Client: My target is a NUDIX domain-containing protein from a Bacteroidota bacterium, and I have a 92-residue minibinder designed against it.

Target: MTMQSTLTQQQIRPIALCIFRKGASILVAEGYDPYKQEAYYRPPGGSMAFGEYSWETVRREIREELGEEIKNLTFLGPAEYVFQHEGEAGHEIVFIFEGELANKKAYQAETLEGSGAASGSFRAVWKPIADFRRKKARLYPEGLLDYLA

Starting binder: MKSEEELLKEIRERFLEVFKEKKELDEDSLQRFQQELFFDIMALYAAPELGADPDDLEAIALLPPSKRAEFMKKVHAVWMEAVEEWVKEKKQ

The two are predicted to dock like this:
């Protein structure tokens, strides 16, 4: 096999994300799945850049996307997710953190405005964990709910 | 036999031992050590919870993610206490 075998289009995506809690709610970015025609939710974070440790990724993403700083950042463990989504295979290695937003005013708002380089503006919301347990709302990655008591 | 409190004390002592020679402790060092020692920390925690030998690597696989997350937050709190104590000793 040639260079094509080393340049596969399916990639393992190294991700770092952070759980922020407000009572029984967590902060999640709202997305839309056009194939399922429904909303989905993910904790804020993103892809690790080359040369970046996962805690640096989380701090950078929160600063860039939400304009916020993190206090008491705690590593909760690595996780790996292999999944099928919209007919395509996905493979993520996820470094899961929990932390606190340094700006207390972020906890008073129901939504936070965010922006991403690839996604443009988006909305982050405080969403009850129970909504995900009752399957009223879809949380990604799917196994993340096992980390939430 | 060991209580959670005794395990957390043991983890705190390991952190302080590693940092004896350091001139500075920072949050990046905490993050690095937590990730580097993650499985060791989980093995110490999992053995009492599962009734298993702490050298039994399979015990980590049986520990529920929510229990891992809960314990790691307690480890972080113990680390912050140790950092505060270390800073006080350096000022003397």
């Amino acid at each position: 096999m040639t260079m094509q075998s080393t340049l596969t289009q399916q990639q393992i995506r190294p991700i770092a994300l952070c759980i922020f809690r407000k009572g029984a709610s967590i902060l999640v970015a709202e997305g839309y799945d056009p194939y399922k025609q429904e909303a989905y939710y993910r904790p804020p974070g993103g892809s690790m850049a080359f040369g970046e440790y996962s805690w640096e990724t989380v701090r950078r993403e929160i600063r860039e996307e939400l304009g916020e700083e993190i206090k008491n950042l705690t590593f909760l463990g690595p996780a790996e997710y292999v999944f099928q989504h919209e007919g395509e295979a996905g493979h993520e290695i996820v470094f899961i953190f929990e932390g606190e937003l340094a700006n207390k005013k972020a906890y008073q708002a129901e939504t936070l405005e965010g922006s991403g380089a690839a996604s443009g503006s988006f909305r982050a919301v405080w969403k009850p964990i129970a909504d995900f347990r009752r399957k009223k709302a879809r949380l990604y990655p799917e196994g993340l709910l096992d980390y939430l008591a | 036999m060991k209580s959670e409190e005794e395990l957390l004390k043991e983890i705190r002592e390991r952190f302080l031992e590693v940092f004896k020679e350091k001139k500075e402790l920072d949050e990046d060092s905490l993050q690095r050590f937590q990730q580097e020692l993650f499985f060791d920390i989980m093995a110490l925690y999992a053995a009492p919870e599962l009734g298993a030998d702490p050298d039994d690597l399979e015990a980590i696989a049986l520990l529920p993610p929510s229990k891992r997350a809960e314990f790691m937050k307690k480890v972080h709190a113990v680390w912050m206490e140790a950092v505060e104590e270390w800073v006080k000793e350096k000022k003397q």

What is the site like?

Consultant: It spans a target helix carrying Trp55 and Arg59, a stretch from Asn72 to Pro78, neighbouring strand residues including Phe95 and Phe97, and Asp146 and Tyr147 near the chain's end. The binder faces it mainly with its second and fourth helices. All structures and binding effects here are computed predictions, not experimental findings.

Client: How would you sum up the binder variant with Gln31Ile, Lys73His and His76Gln?

Consultant: Predicted binding is about unaltered. Ile31 trades a hydrogen bond to the target's Leu73 backbone for packing against Leu73, Thr74 and Phe97. His73 replaces a salt bridge to the target's Glu98 with a hydrogen bond, and Gln76 loses touch with the target's Asn72. Gains and losses may cancel, and we keep the starting design.

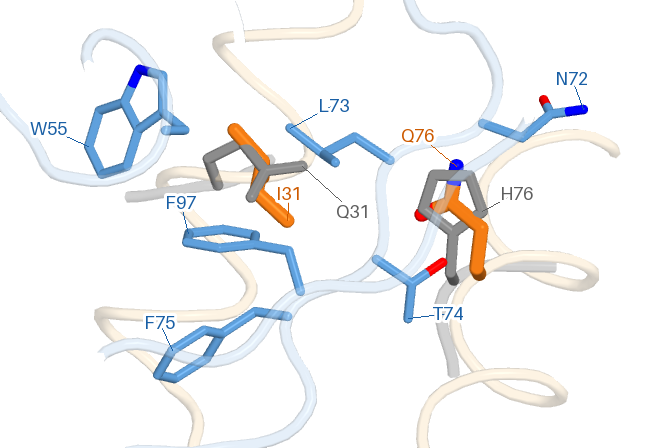
Gln31Ile and His76Gln near the target's Trp55, Asn72, Thr74 and Phe97, with old side chains gray, new ones orange and target residues blue. In every panel, a dashed line is a polar contact in that particular model; a bond that most other predictions lack is treated as absent in the text.

Client: Does Gln31Val alone make it a weaker binder?

Consultant: No, a stronger one in the predictions. Valine also gives up the backbone hydrogen bond, but nestles against the target's Trp55, Leu73 and Phe97, while the binder's Gln34 gains a hydrogen bond to the Phe75 backbone. This greasy patch seems to suit a compact nonpolar side chain. This becomes the best design so far.

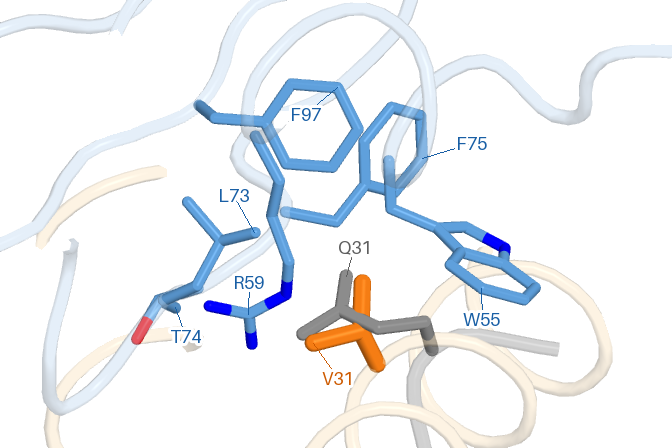
Gln31Val beside the target's Trp55, Leu73 and Phe97.

Client: Is the interaction likely to be reinforced by Ala69Val?

Consultant: No, likely undermined. Alanine rests on the target's Leu76, and valine reaches Tyr147 as well, but the binder's Ser66 and Lys73 lose packing against the target's Ala149 and Glu98. The extra bulk may nudge the fourth helix out of place. Alanine stays.

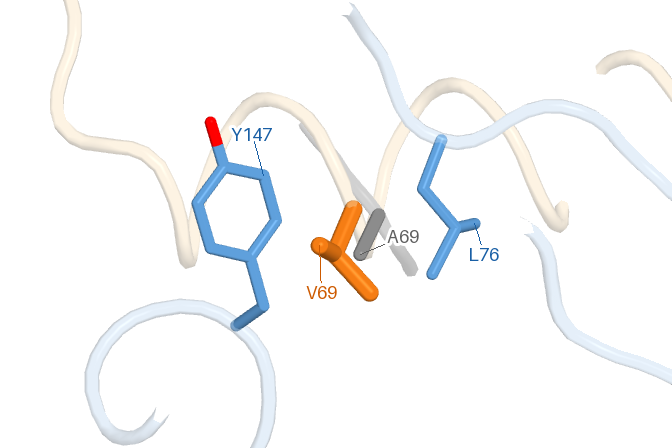
Ala69Val with the target's Leu76 and Tyr147.

Client: Is binding gained or reduced with Ser66Val, Ala69Trp and His76Gln together?

Consultant: Greatly reduced, by prediction, with no reliable bound arrangement. Before these swaps, Ser66 makes a backbone hydrogen bond to the target's Asp146, Ala69 sits against Leu76, and His76 hydrogen-bonds to Asn72. Crowding by tryptophan would fit the valine result, but no single swap can be blamed. We drop the variant.

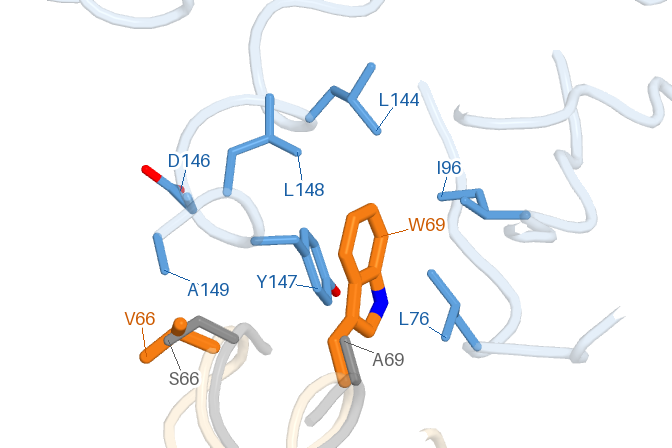
Ala69Trp and Ser66Val near the target's Leu76, Asp146, Tyr147 and Ala149.

Client: Does Phe38Leu sacrifice binding strength?

Consultant: Yes, predicted strength falls. The phenylalanine ring lies across the target's Phe75, Leu76, Gly77 and Pro78, whereas leucine reaches only Pro78. Glycine leaves the backbone exposed, and a flat ring probably covers that surface better than a branched chain. Phenylalanine stays.

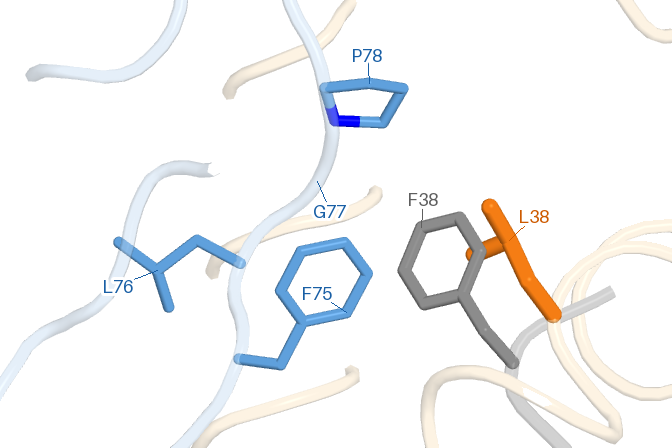
Phe38Leu over the target's Phe75, Leu76, Gly77 and Pro78.

Client: What is the binding consequence of His76Leu?

Consultant: Sharply reduced binding is predicted, and the binder no longer has a dependable placement. Histidine touches the target's Asn72 and Thr74 and hydrogen-bonds to Asn72. Leucine cannot make that bond and may suit these polar neighbours poorly, though that is only an inference. We keep histidine.

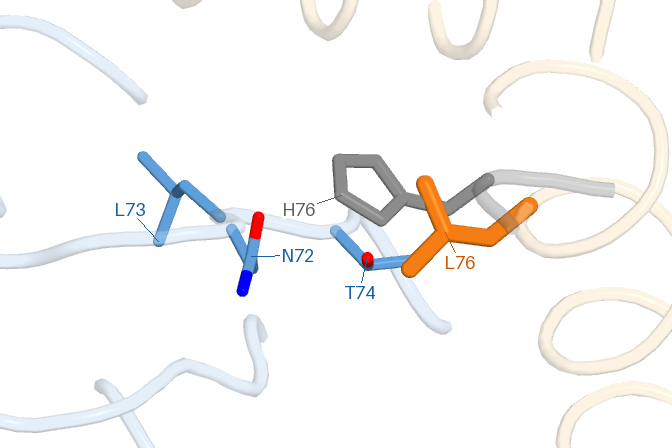
His76Leu beside the target's Asn72, Leu73 and Thr74.

Client: Does Asp28Leu weaken the binder?

Consultant: Yes, it is modelled as weaker. Aspartate lies against the target's Trp55 and forms a salt bridge with Arg59. Leucine touches both but has no charge, so its packing apparently cannot repay the lost ion pair. Aspartate stays.

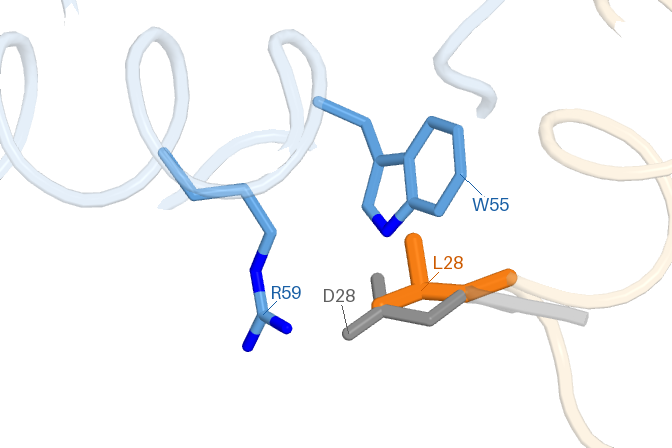
Asp28Leu with the target's Trp55 and Arg59.

Client: Is Pro48Leu likely to reinforce the interaction?

Consultant: Yes, likely reinforced. Neither residue makes lasting contact with the target, so the interface doesn't explain it. Position 48 is in the binder's second helix, which leucine might support better than proline does. This is now the best design so far.

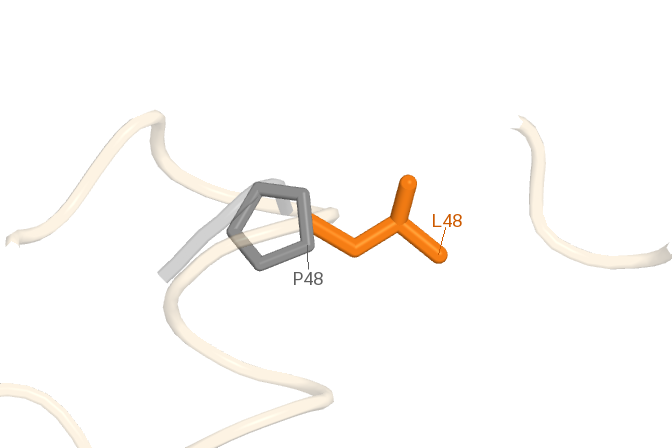
Pro48Leu, with no target residue close enough to be drawn.

Client: Do Val31Tyr, Gln35Met and His76Leu together gain or reduce binding?

Consultant: They reduce it in the predictions. Tyr31 loses valine's contact with the target's Phe97. Met35 reaches the target's Phe95 but gives up glutamine's hydrogen bond to Ser54. Leu76 still touches the target's Asn72 and Thr74 this time, without a hydrogen bond, and the binder's Glu27 loses its salt bridge to Arg59. The causes can't be separated, and none of these swaps carries forward.

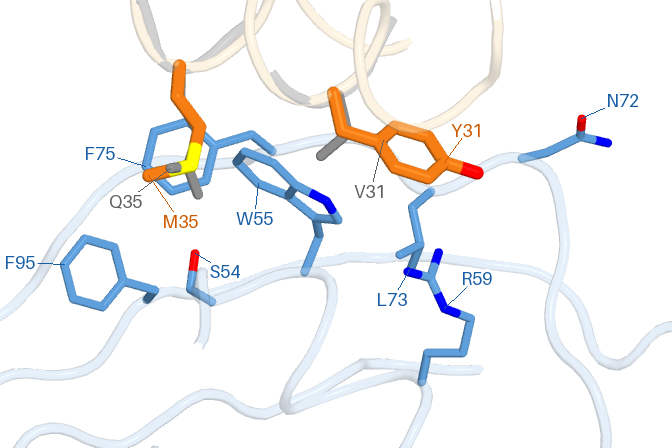
Gln35Met and Val31Tyr near the target's Ser54, Trp55, Leu73 and Phe95.

Client: Does Phe38Tyr cost any strength?

Consultant: No, predicted strength is roughly preserved. Tyrosine loses contact with the target's Leu76 but still covers Phe75, Gly77 and Pro78. Set beside the leucine result, this suggests that the aromatic ring is what matters. With no clear gain, the best design so far stands.

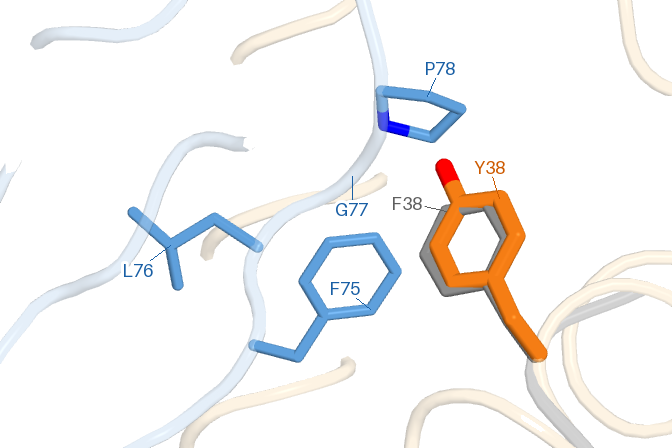
Phe38Tyr against the target's Phe75, Gly77 and Pro78.

Client: How would you summarise Phe19Leu?

Consultant: Computed binding is essentially unaltered. The position is in the binder's first helix, and neither residue steadily touches the target. The binder's Glu27 exchanges its salt bridge with the target's Arg59 for a backbone hydrogen bond, and loses hydrogen bonds to Asn72 and Leu73. The swap isn't adopted here.

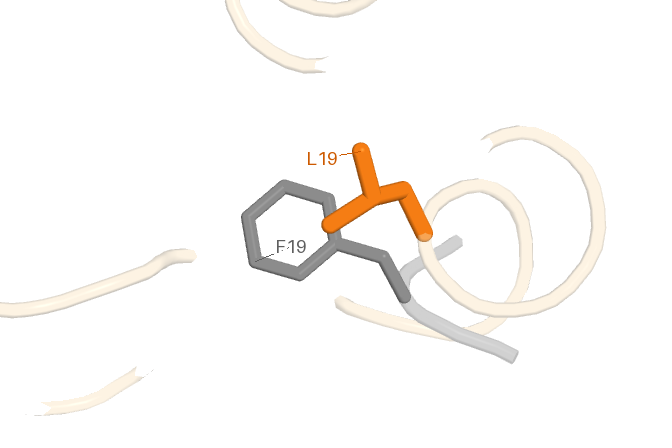
Phe19Leu, with no target residue within drawing range.

Client: Do Glu27Tyr, Gln34Arg and Met72Ile make it a weaker binder?

Consultant: Yes, far weaker by prediction, with no trustworthy docking. Glu27 normally pairs with the target's Arg59 and hydrogen-bonds to the Asn72 and Leu73 backbone. Gln34 bonds to the target's Phe75 backbone, and Met72 only grazes Thr74 to Leu76. Disturbing those polar links together may be too much, but no swap is isolated. We discard the variant.

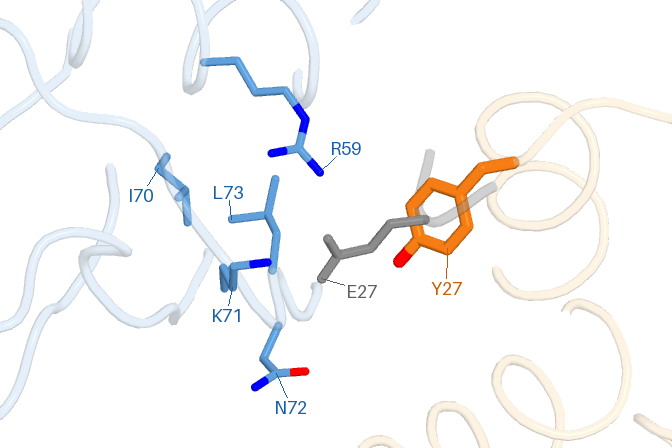
Glu27Tyr, with the variant laid onto the earlier design's pose, near the target's Arg59, Asn72 and Leu73.

Client: Are Gln35Trp, Phe38Tyr and Trp79Gln likely to reinforce the interaction?

Consultant: Yes, the predictions show it reinforced. Trp35 keeps glutamine's contacts with the target's Trp55 and Phe75 and extends to Phe95, filling out an aromatic cluster. Tyr38 covers the target's Phe75, Gly77 and Pro78 as it did alone, and position 79 stays out of steady contact. Since Phe38Tyr was neutral alone, Trp35 is a plausible contributor, but Trp79Gln could matter too. All three enter the best design so far.

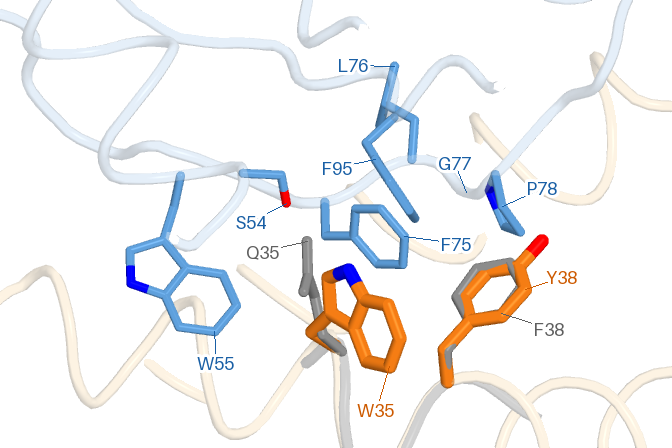
Phe38Tyr and Gln35Trp with the target's Trp55, Phe75, Gly77, Pro78 and Phe95.

Client: On this new background, is binding gained or reduced with Phe19Leu?

Consultant: Gained, according to the predictions. Leu19 still has no steady contact, but the binder's Glu27 adds packing and a backbone hydrogen bond to the target's Arg59, now keeping its salt bridge, and Val31 picks up Thr74. The effect looks indirect and dependent on context, since the same swap was neutral earlier. It joins the best design so far.

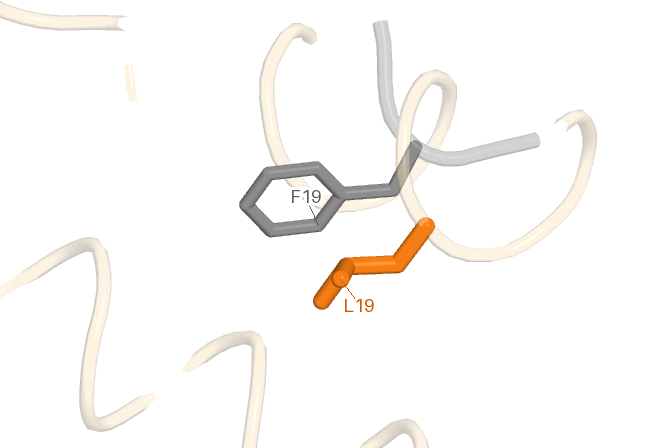
Phe19Leu, with no target residue near enough to show.

Client: Does Glu27Met sacrifice strength?

Consultant: No, modelled strength is about the same. Methionine loses the salt bridge to the target's Arg59 but retains the packing and the backbone hydrogen bond. The charge seems dispensable here, perhaps because the binder's Asp28 can also pair with Arg59. Without a gain, glutamate stays.

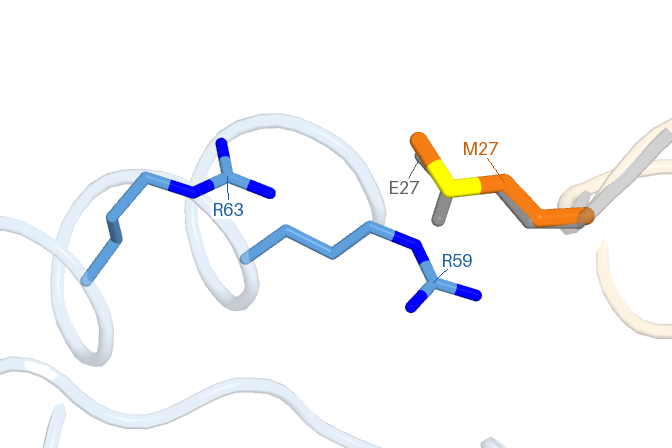
Glu27Met near the target's Arg59 and Arg63.

Client: What does Met72Phe do to binding?

Consultant: It reduces predicted binding. Methionine brushes the target's Thr74, Phe75 and Leu76, and phenylalanine brushes only Thr74 and Phe75. Such faint contacts explain little, though a rigid ring may fit less easily than a flexible chain. Methionine stays.

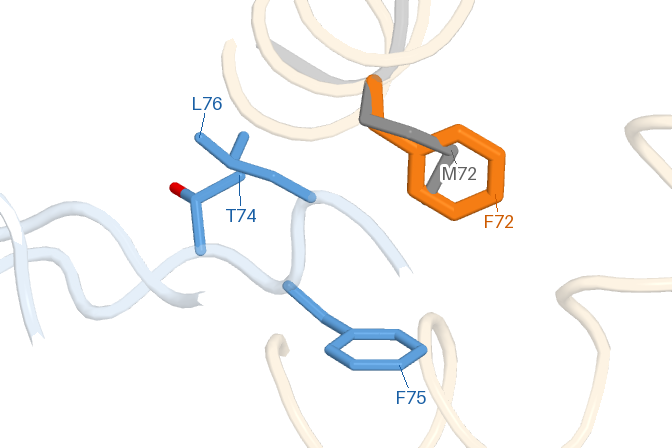
Met72Phe beside the target's Thr74, Phe75 and Leu76.

Client: Do Arg32Glu, Trp35Gln and Ile41Glu leave it a weaker binder?

Consultant: Yes, it is expected to be weaker. Glu32 leans on the target's Trp55 as arginine does, and position 41 makes no lasting contact either way. Gln35 hydrogen-bonds to the target's Ser54, as tryptophan does in this design, but loses Phe95. The binder's Glu27 also loses its hold on Arg59. This fits a role for Trp35, although the added negative charges could contribute. We keep none of these swaps.

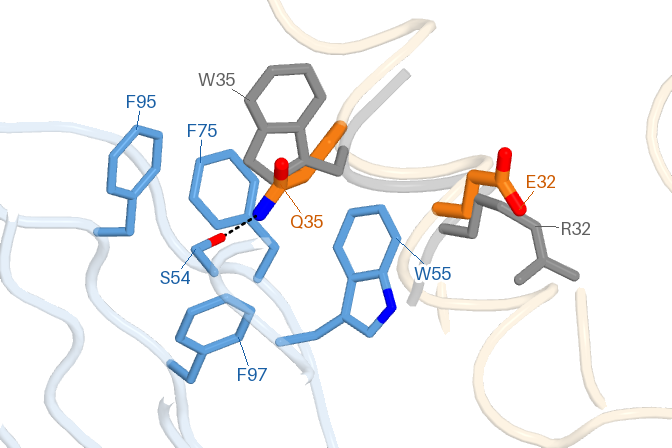
Trp35Gln and Arg32Glu near the target's Ser54, Trp55, Phe75 and Phe95.

Client: Which design comes out best overall?

Consultant: The one carrying Phe19Leu, Gln31Val, Gln35Trp, Phe38Tyr, Pro48Leu and Trp79Gln. It is predicted to bind far better than the start, with a confidently modelled interface.

Final binder: MKSEEELLKEIRERFLEVLKEKKELDEDSLVRFQWELYFDIMALYAALELGADPDDLEAIALLPPSKRAEFMKKVHAVQMEAVEEWVKEKKQ

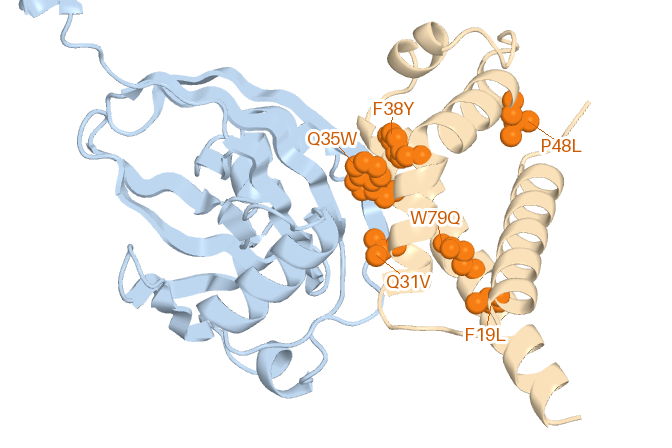
The whole final complex, with the target pale blue, the binder pale orange and side chains that differ from the start as orange spheres.

Client: So what does this target want from a binder?

Consultant: The predictions favor a nonpolar centre on the binder's second helix. That means compact valine at 31 against the target's Trp55, Leu73 and Phe97, an aromatic ring at 38 over Gly77 and Pro78, and probably tryptophan at 35 reaching Phe95.

Around that centre, they favor an acid at binder position 28 for the target's Arg59, with charge optional at 27, and the best design keeps Gln34 bonded to the Phe75 backbone. On the fourth helix, they favor small alanine at 69 against the target's Leu76 and a polar residue such as histidine at 76 beside Asn72 and Thr74, while Ser66 and Lys73 hold the target's Asp146 and Glu98. Leucines at binder positions 19 and 48 seem to help indirectly.

The swaps to avoid, on these predictions, are extra bulk at binder position 69, phenylalanine at 72, and leucine at 28, 38 or 76.